# Reading the interface of a minibinder for a DUF3806 protein

The target, a DUF3806 domain-containing protein from Xanthomonadaceae: MAENFTEDRRIQEIAEAYSMDAIDFARDHFKLELDWRDGSVAHIETMLSVFHDQLAKAEPSDEQIFGFAKMFGSYVGEVFRRNHGATWGLVKLGGESFPGLQASDSSGLFCPWERTRRRILNGSQDNVWDYYQALVTRDGGNGAAPTSITPMMQKKSWWDRLRGV

The starting minibinder, 85 residues long: MLSLAERLRRASEALAEEYGDSDAPVFMEGLEEFKAYLAADSEEDVDIASMSYEELKEYLEENGLGEEFDAFVSSFARKWFRPPR

Structure prediction before any mutation:
Amino acid sequence: MAENFTEDRRIQEIAEAYSMDAIDFARDHFKLELDWRDGSVAHIETMLSVFHDQLAKAEPSDEQIFGFAKMFGSYVGEVFRRNHGATWGLVKLGGESFPGLQASDSSGLFCPWERTRRRILNGSQDNVWDYYQALVTRDGGNGAAPTSITPMMQKKSWWDRLRGV
Amino acid sequence: MLSLAERLRRASEALAEEYGDSDAPVFMEGLEEFKAYLAADSEEDVDIASMSYEELKEYLEENGLGEEFDAFVSSFARKWFRPPR
Repeated sequence: MAENFTEDRRIQEIAEAYSMDAIDFARDHFKLELDWRDGSVAHIETMLSVFHDQLAKAEPSDEQIFGFAKMFGSYVGEVFRRNHGATWGLVKLGGESFPGLQASDSSGLFCPWERTRRRILNGSQDNVWDYYQALVTRDGGNGAAPTSITPMMQKKSWWDRLRGV
Repeated sequence: MLSLAERLRRASEALAEEYGDSDAPVFMEGLEEFKAYLAADSEEDVDIASMSYEELKEYLEENGLGEEFDAFVSSFARKWFRPPR
């Protein structure tokens, strides 16, 4: 699939380095262990949810936001590559090229740097753990991600109290 | 006994007093301590201690305490984001 994806080994090397930064950040600031297993992507989502909630007060620069997006998105991509098979490169979407991956089995294209950037900026509608699970089930990452499995406020007495008053 | 707002105020003060400007815990540790303080004098039919970050955020927001919770989280987030100014 030449037109929409071009393999680039240099992007993999960058992603491997940024993944190590993500591991260090998660340990140093959240005490979360990023262990390269699929389930650790839920930790990425936890960190991104807090980042999103703090945007208005922290007012980080676009460069800071992009830096976090690259760091966390690289980890997400690397977890998928290591566990399920993929190749890093340049993904062409809508006339623009983005660093991303092509999945080995499905040939699906996905851009975890861009997805994590959207998660930081837009919030839970761009949930990264839901995105990752959809990639693993090979539904693709084309924005038709499954509905969030947000547990929601499943403590019914809490919700009943709020609704009843 | 104590209103949720009063418990939140006391939790924030206790953590600030305990850690001051140095040796602040990392985020998840601070959050668990904060929840423990909020739960300690609660007579409400709500299990605060078992809430995730998102559940706690929604709970506090629906009780008019979203800004206060945001300030608590911000005390950790300053270390993650360089000041934009």

The site is largely helical. The target offers nonpolar F25, F30, L32, V50, F51, A58, P60 and F68, interspersed with polar H29, K31, S49, D53, Q54, K57 and Q64. The binder meets them with residues 26 to 29, where a loop enters helix 2, and with helices 3 and 4.

All structures and binding outcomes here are model predictions, and none comes from an assay. Each variant changes the best design so far, the incumbent, and its changes are kept only if it does better.

## 1. E55W and K57L

What happens when two charged residues in helix 3 become hydrophobic? The calculation strongly disfavors the variant, which has no reliable pose. Binder K57 normally packs against target D53 and forms a salt bridge with it, while binder E55 has no steady partner. Leucine cannot supply that charge pairing, a plausible cost, though the bulky tryptophan may also matter.

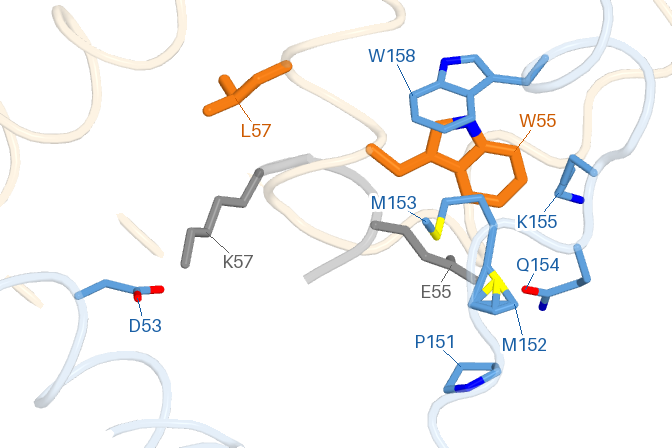
K57L and E55W laid onto the earlier pose near target D53, with old side chains gray, new ones orange and target residues blue. Dashes in these pictures mark polar contacts in a single prediction; the text goes by what most predictions agree on, which may be fewer bonds.

## 2. S50M and E54R

Does methionine in a loop, with a charge reversal in helix 3, make a difference? The modelled interaction is about the same, so the incumbent stays. Binder position 50 makes no lasting contact either way. Binder E54 hydrogen-bonds to target S49 but lies near the like-charged target D53. Arginine trades that bond for a salt bridge to D53, while approaching the positive target R119. Binder K57 loses its own bridge to D53, and binder V26 and S74 also lose contacts, so gains and losses may cancel.

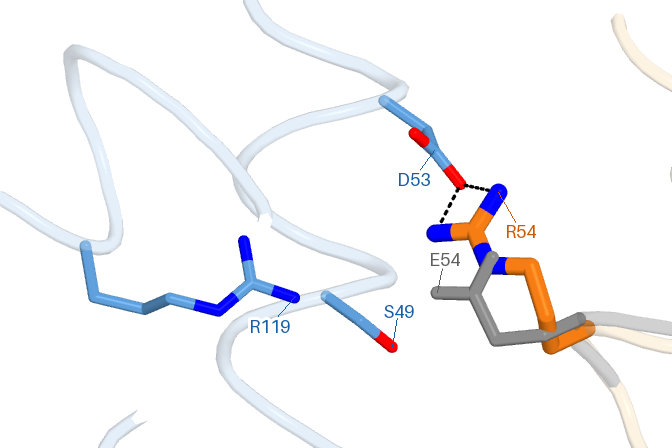
E54R with target S49, D53 and R119.

## 3. D47S and F81Y

How do a loop serine and a tyrosine in helix 4 fare? The variant is disfavored and cannot be placed with confidence. Binder D47 has no regular partner, but binder F81 nestles among target F51, A58, P60 and F68. Tyrosine's hydroxyl may be costly in such nonpolar surroundings, although the loop change is not ruled out.

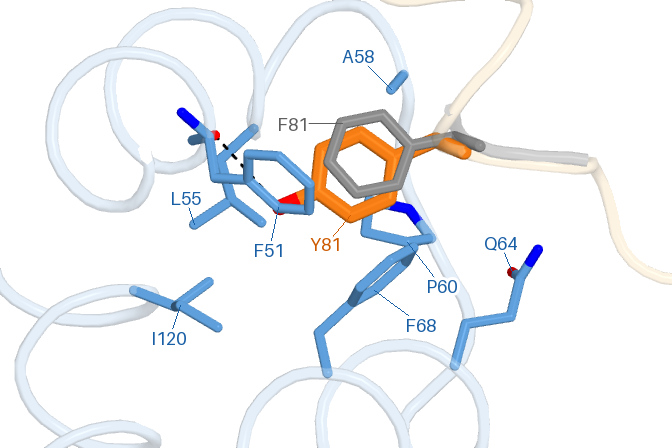
F81Y with target F51, A58, P60 and F68.

## 4. D45Q and N63Q

What about glutamines in a loop and in helix 3? The calculation has no real preference, and the incumbent remains. Neither binder position holds onto the target before or after. The pose shifts, for reasons these contacts do not reveal.

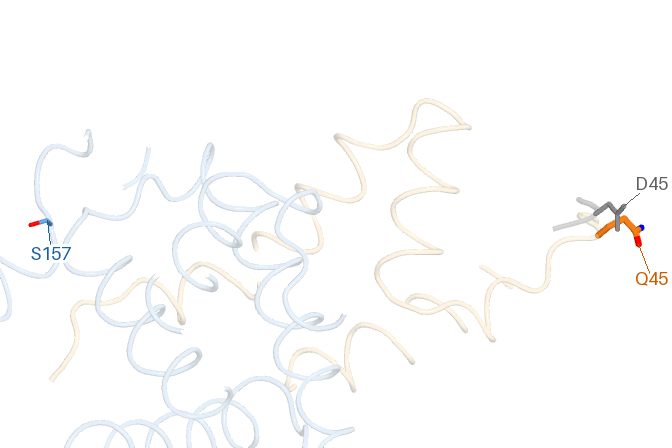
D45Q with target S157.

## 5. M28H and R85A

Can helix 2 take a histidine while the final residue becomes alanine? The modelled interaction gets much weaker, and no dependable pose emerges. Binder M28 lies against target F30 and L32, whereas binder R85 has no stable contact. The likelier problem is putting a rigid, polar ring where a flexible, greasy chain meets two hydrophobic partners.

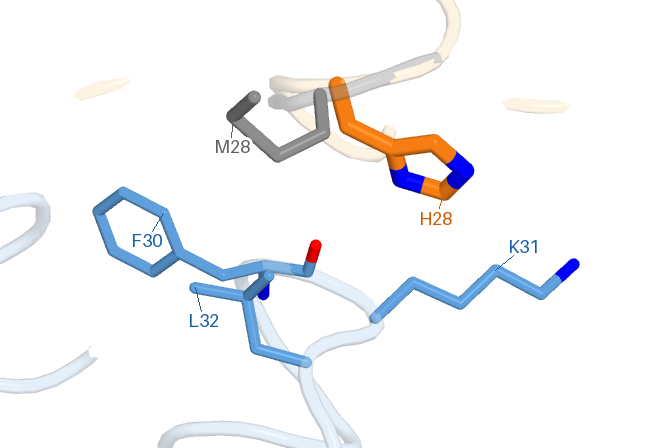
M28H laid onto the earlier pose, with target F30, K31 and L32.

## 6. V73Y and P84V

What follows from tyrosine in helix 4 and valine in the tail? The pair is heavily disfavored, leaving the pose uncertain. Binder V73 rests against target Q54, and binder P84 makes no persistent contact. A large ring may not fit the valine's space, though removing proline could also loosen the tail.

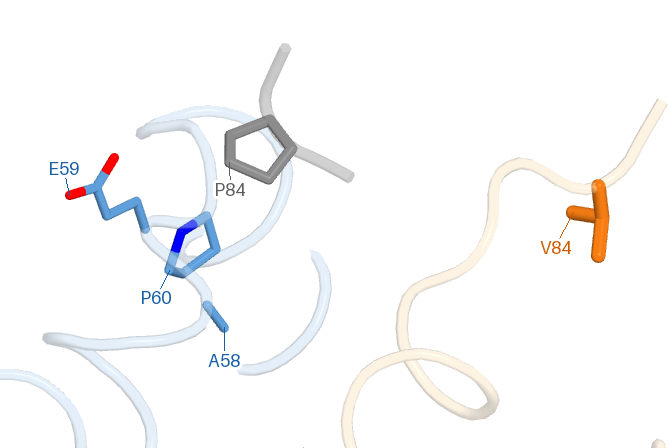
P84V laid onto the earlier pose, with target A58, E59 and P60.

## 7. V26F and D70E

Suppose a loop residue and a helix 4 residue both grow? The modelled interaction weakens, with no trustworthy placement. In the incumbent, binder V26 touches target H29, F30 and K31, and binder D70 hydrogen-bonds to target Q54 and pairs with target K57. Phenylalanine could crowd the loop, or glutamate's extra carbon could misplace the acid.

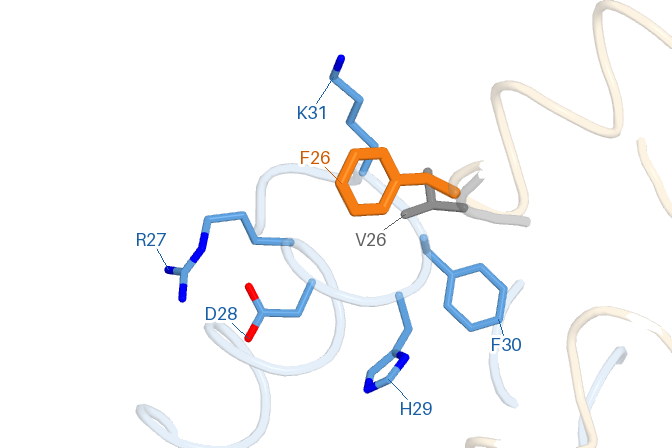
V26F with target H29, F30 and K31.

## 8. Y53M and A77G

How does trimming side chains in helices 3 and 4 turn out? The calculation disfavors it by a wide margin and finds no convincing pose. Binder Y53 packs on target V50 and D53 and hydrogen-bonds to the latter, a double role methionine cannot copy. Glycine removes the methyl that binder A77 sets against target Q54, and tends to destabilize helices. Either loss could be responsible.

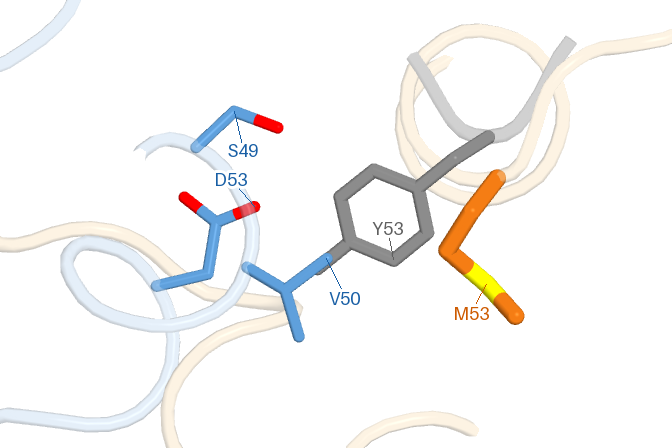
Y53M laid onto the earlier pose, with target S49, V50 and D53.

## 9. V26P and A71D

What do proline in the loop and aspartate in helix 4 bring? The modelled interaction gets much stronger, and this variant becomes the incumbent. Binder A71 only grazes target K57, but aspartate forms a salt bridge with it. Binder D70 also gains a backbone hydrogen bond to target Q54. Proline keeps valine's contacts with target H29, F30 and K31 and may stiffen the loop. The new bridge is an appealing explanation, but the two changes arrive together.

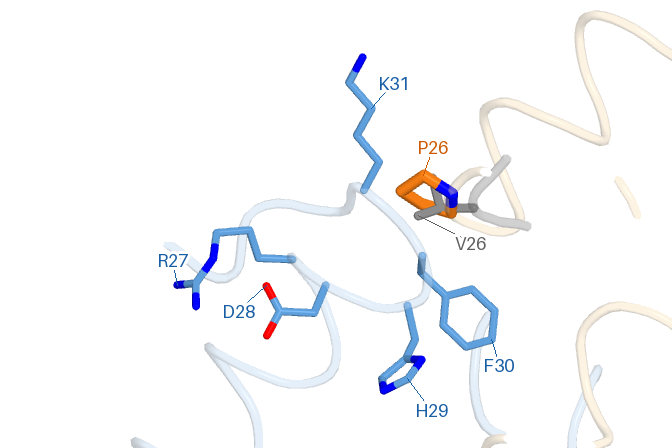
V26P with target H29, F30 and K31.

## 10. P26A and E54D

What if that proline becomes alanine and an acid in helix 3 shortens? The variant is neither favored nor disfavored, so neither change is kept. Alanine still meets target F30 and K31, though not H29. Binder D54, like the glutamate, bonds to target S49 and sits near target D53. Proline's rigidity therefore seems dispensable, unless the two changes offset each other.

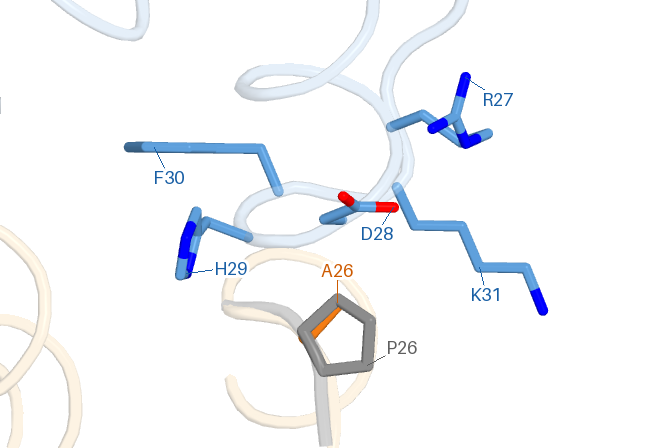
P26A with target H29, F30 and K31.

## 11. P26N and D70A

And asparagine in the loop, with alanine in helix 4? This time the modelled interaction is far weaker. Asparagine touches the same target residues as proline. Binder A70 keeps the backbone bond to target Q54 and packs on target K57, but has no polar group on its side chain. Binder W80 gains a hydrogen bond to target H29, while binder M28 loses its backbone bond to target F30. That loss hints at a disturbed start to helix 2, though it hardly explains so large a drop.

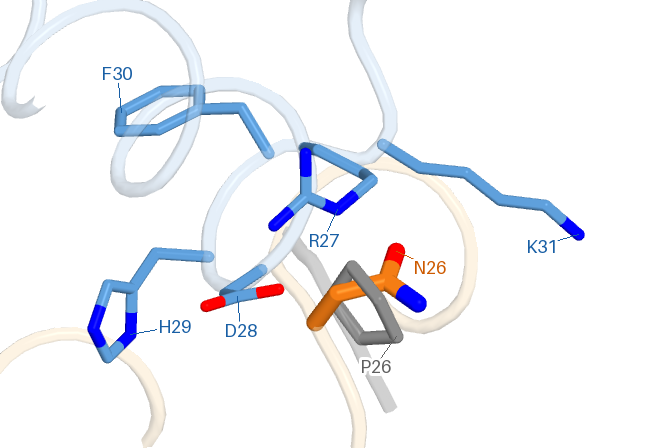
P26N with target H29, F30 and K31.

## 12. F27L and F81M

Must these positions in helices 2 and 4 be aromatic? The modelled interaction holds roughly level, and the incumbent stands. Binder L27 preserves the backbone bond to target H29 and the packing on target F30 and V50. Binder M81 still meets target F51, A58 and P60, and adds Q54, but gives up F68 and a backbone bond to Q64. Nearby contacts rearrange too. Nonpolar bulk that fits appears to matter more than a ring.

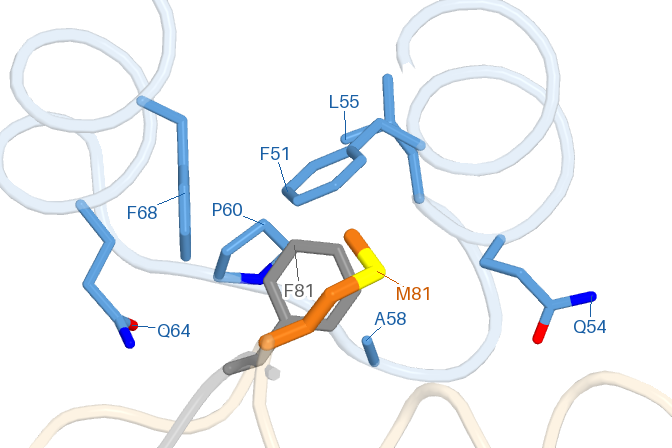
F81M with target F51, Q54, A58, P60 and F68.

## 13. S74H and F81W

How does helix 4 respond to two larger side chains? The calculation disfavors the variant. Binder H74 keeps serine's contacts with target Q54 and K57 and adds a hydrogen bond to Q54. Binder W81 retains phenylalanine's packing partners, but leans on target Q64 instead of forming a backbone bond to it. The extra bulk may strain the fit, so more contact need not mean stronger predicted binding.

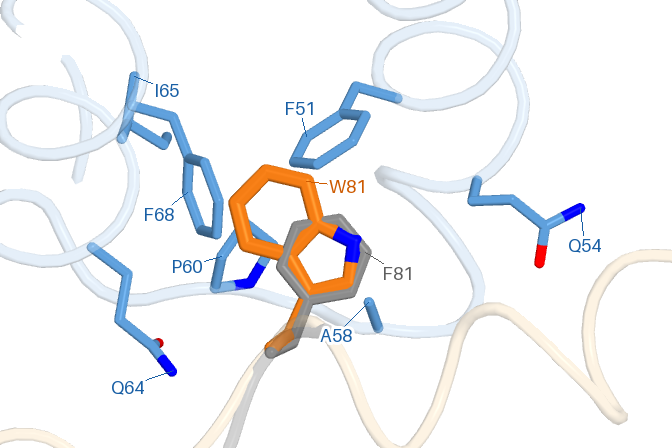
F81W with target F51, A58, P60, Q64 and F68.

## 14. E54D and D70S

What does the shorter acid in helix 3 do alongside serine in helix 4? The calculation favors this variant, making it the new incumbent. Binder S70 keeps the backbone bond to target Q54 and adds another hydrogen bond to it, a good match of hydroxyl and amide. Binder D54 has the same partners as the glutamate, and binder Y53 now also touches target S49. Since E54D appeared in the neutral variant 10, serine is the likelier contributor, though it is never tested alone.

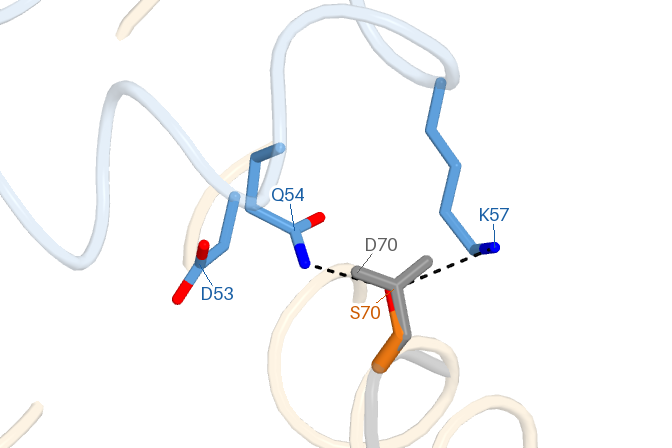
D70S with target D53, Q54 and K57, the old binder laid onto the new pose.

## 15. F27I and E55D

Is there room for isoleucine in helix 2 and aspartate in helix 3? The modelled interaction gets weaker, so the incumbent holds. Binder I27 keeps the backbone bond to target H29 and touches target F30, but no longer reaches target V50, as both phenylalanine and leucine do. Branching close to the backbone may give it the wrong shape. Binder P26 picks up target H29, and binder position 55 remains without a steady partner.

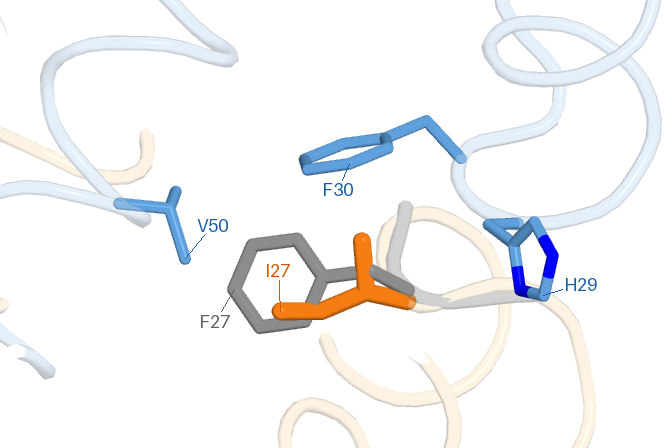
F27I with target H29, F30 and V50.

## 16. P26W and Y53L

What comes of tryptophan in the loop and leucine in helix 3? The variant is strongly disfavored, and its pose is unresolved. Binder P26 sits against target F30 and K31, where tryptophan may be too large. Leucine cannot reproduce the hydrogen bond to target D53 made by binder Y53, which also packs on target S49, V50 and D53. The blame cannot be divided.

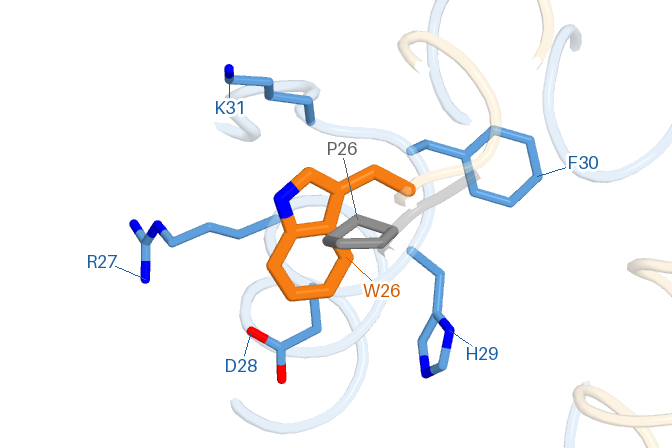
P26W with target H29, F30 and K31.

## The resulting design

The best design is variant 14, carrying V26P, E54D, D70S and A71D. The calculation favors it greatly over the start and models its interface with confidence.

Its sequence: MLSLAERLRRASEALAEEYGDSDAPPFMEGLEEFKAYLAADSEEDVDIASMSYDELKEYLEENGLGEEFSDFVSSFARKWFRPPR

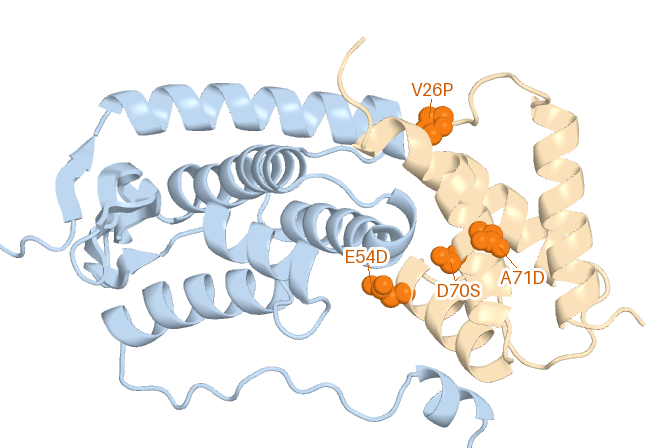
The final complex, with the target pale blue, the binder pale orange and side chains that differ from the start as orange spheres.

## What the target wants

Every variant contains two changes, so these preferences are inferences. The predictions favor nonpolar cover for the target's hydrophobic patches: phenylalanine or leucine at binder 27, methionine at 28, and phenylalanine or methionine at 81. Binder W80, never varied, spans target F25, H29, F30, V50 and F51. Binder 27 and 28 also make backbone bonds to target H29 and F30, beside a compact, nonpolar residue at 26.

Around these, the predictions favor matched polar partners. Binder Y53 and K57 engage target D53, binder S70 bonds to target Q54, and binder E67 and D71 pair with target K57. Binder E29 pairs with target K31. Small side chains at binder 73, 74 and 77 let helix 4 lie against target Q54.

The disfavored variants suggest avoiding large rings at binder 26, 73 and 74, tyrosine or tryptophan at 81, isoleucine at 27, histidine at 28 and glycine at 77. They also warn against asparagine at 26 combined with alanine at 70, and against stripping the polar groups that face target D53.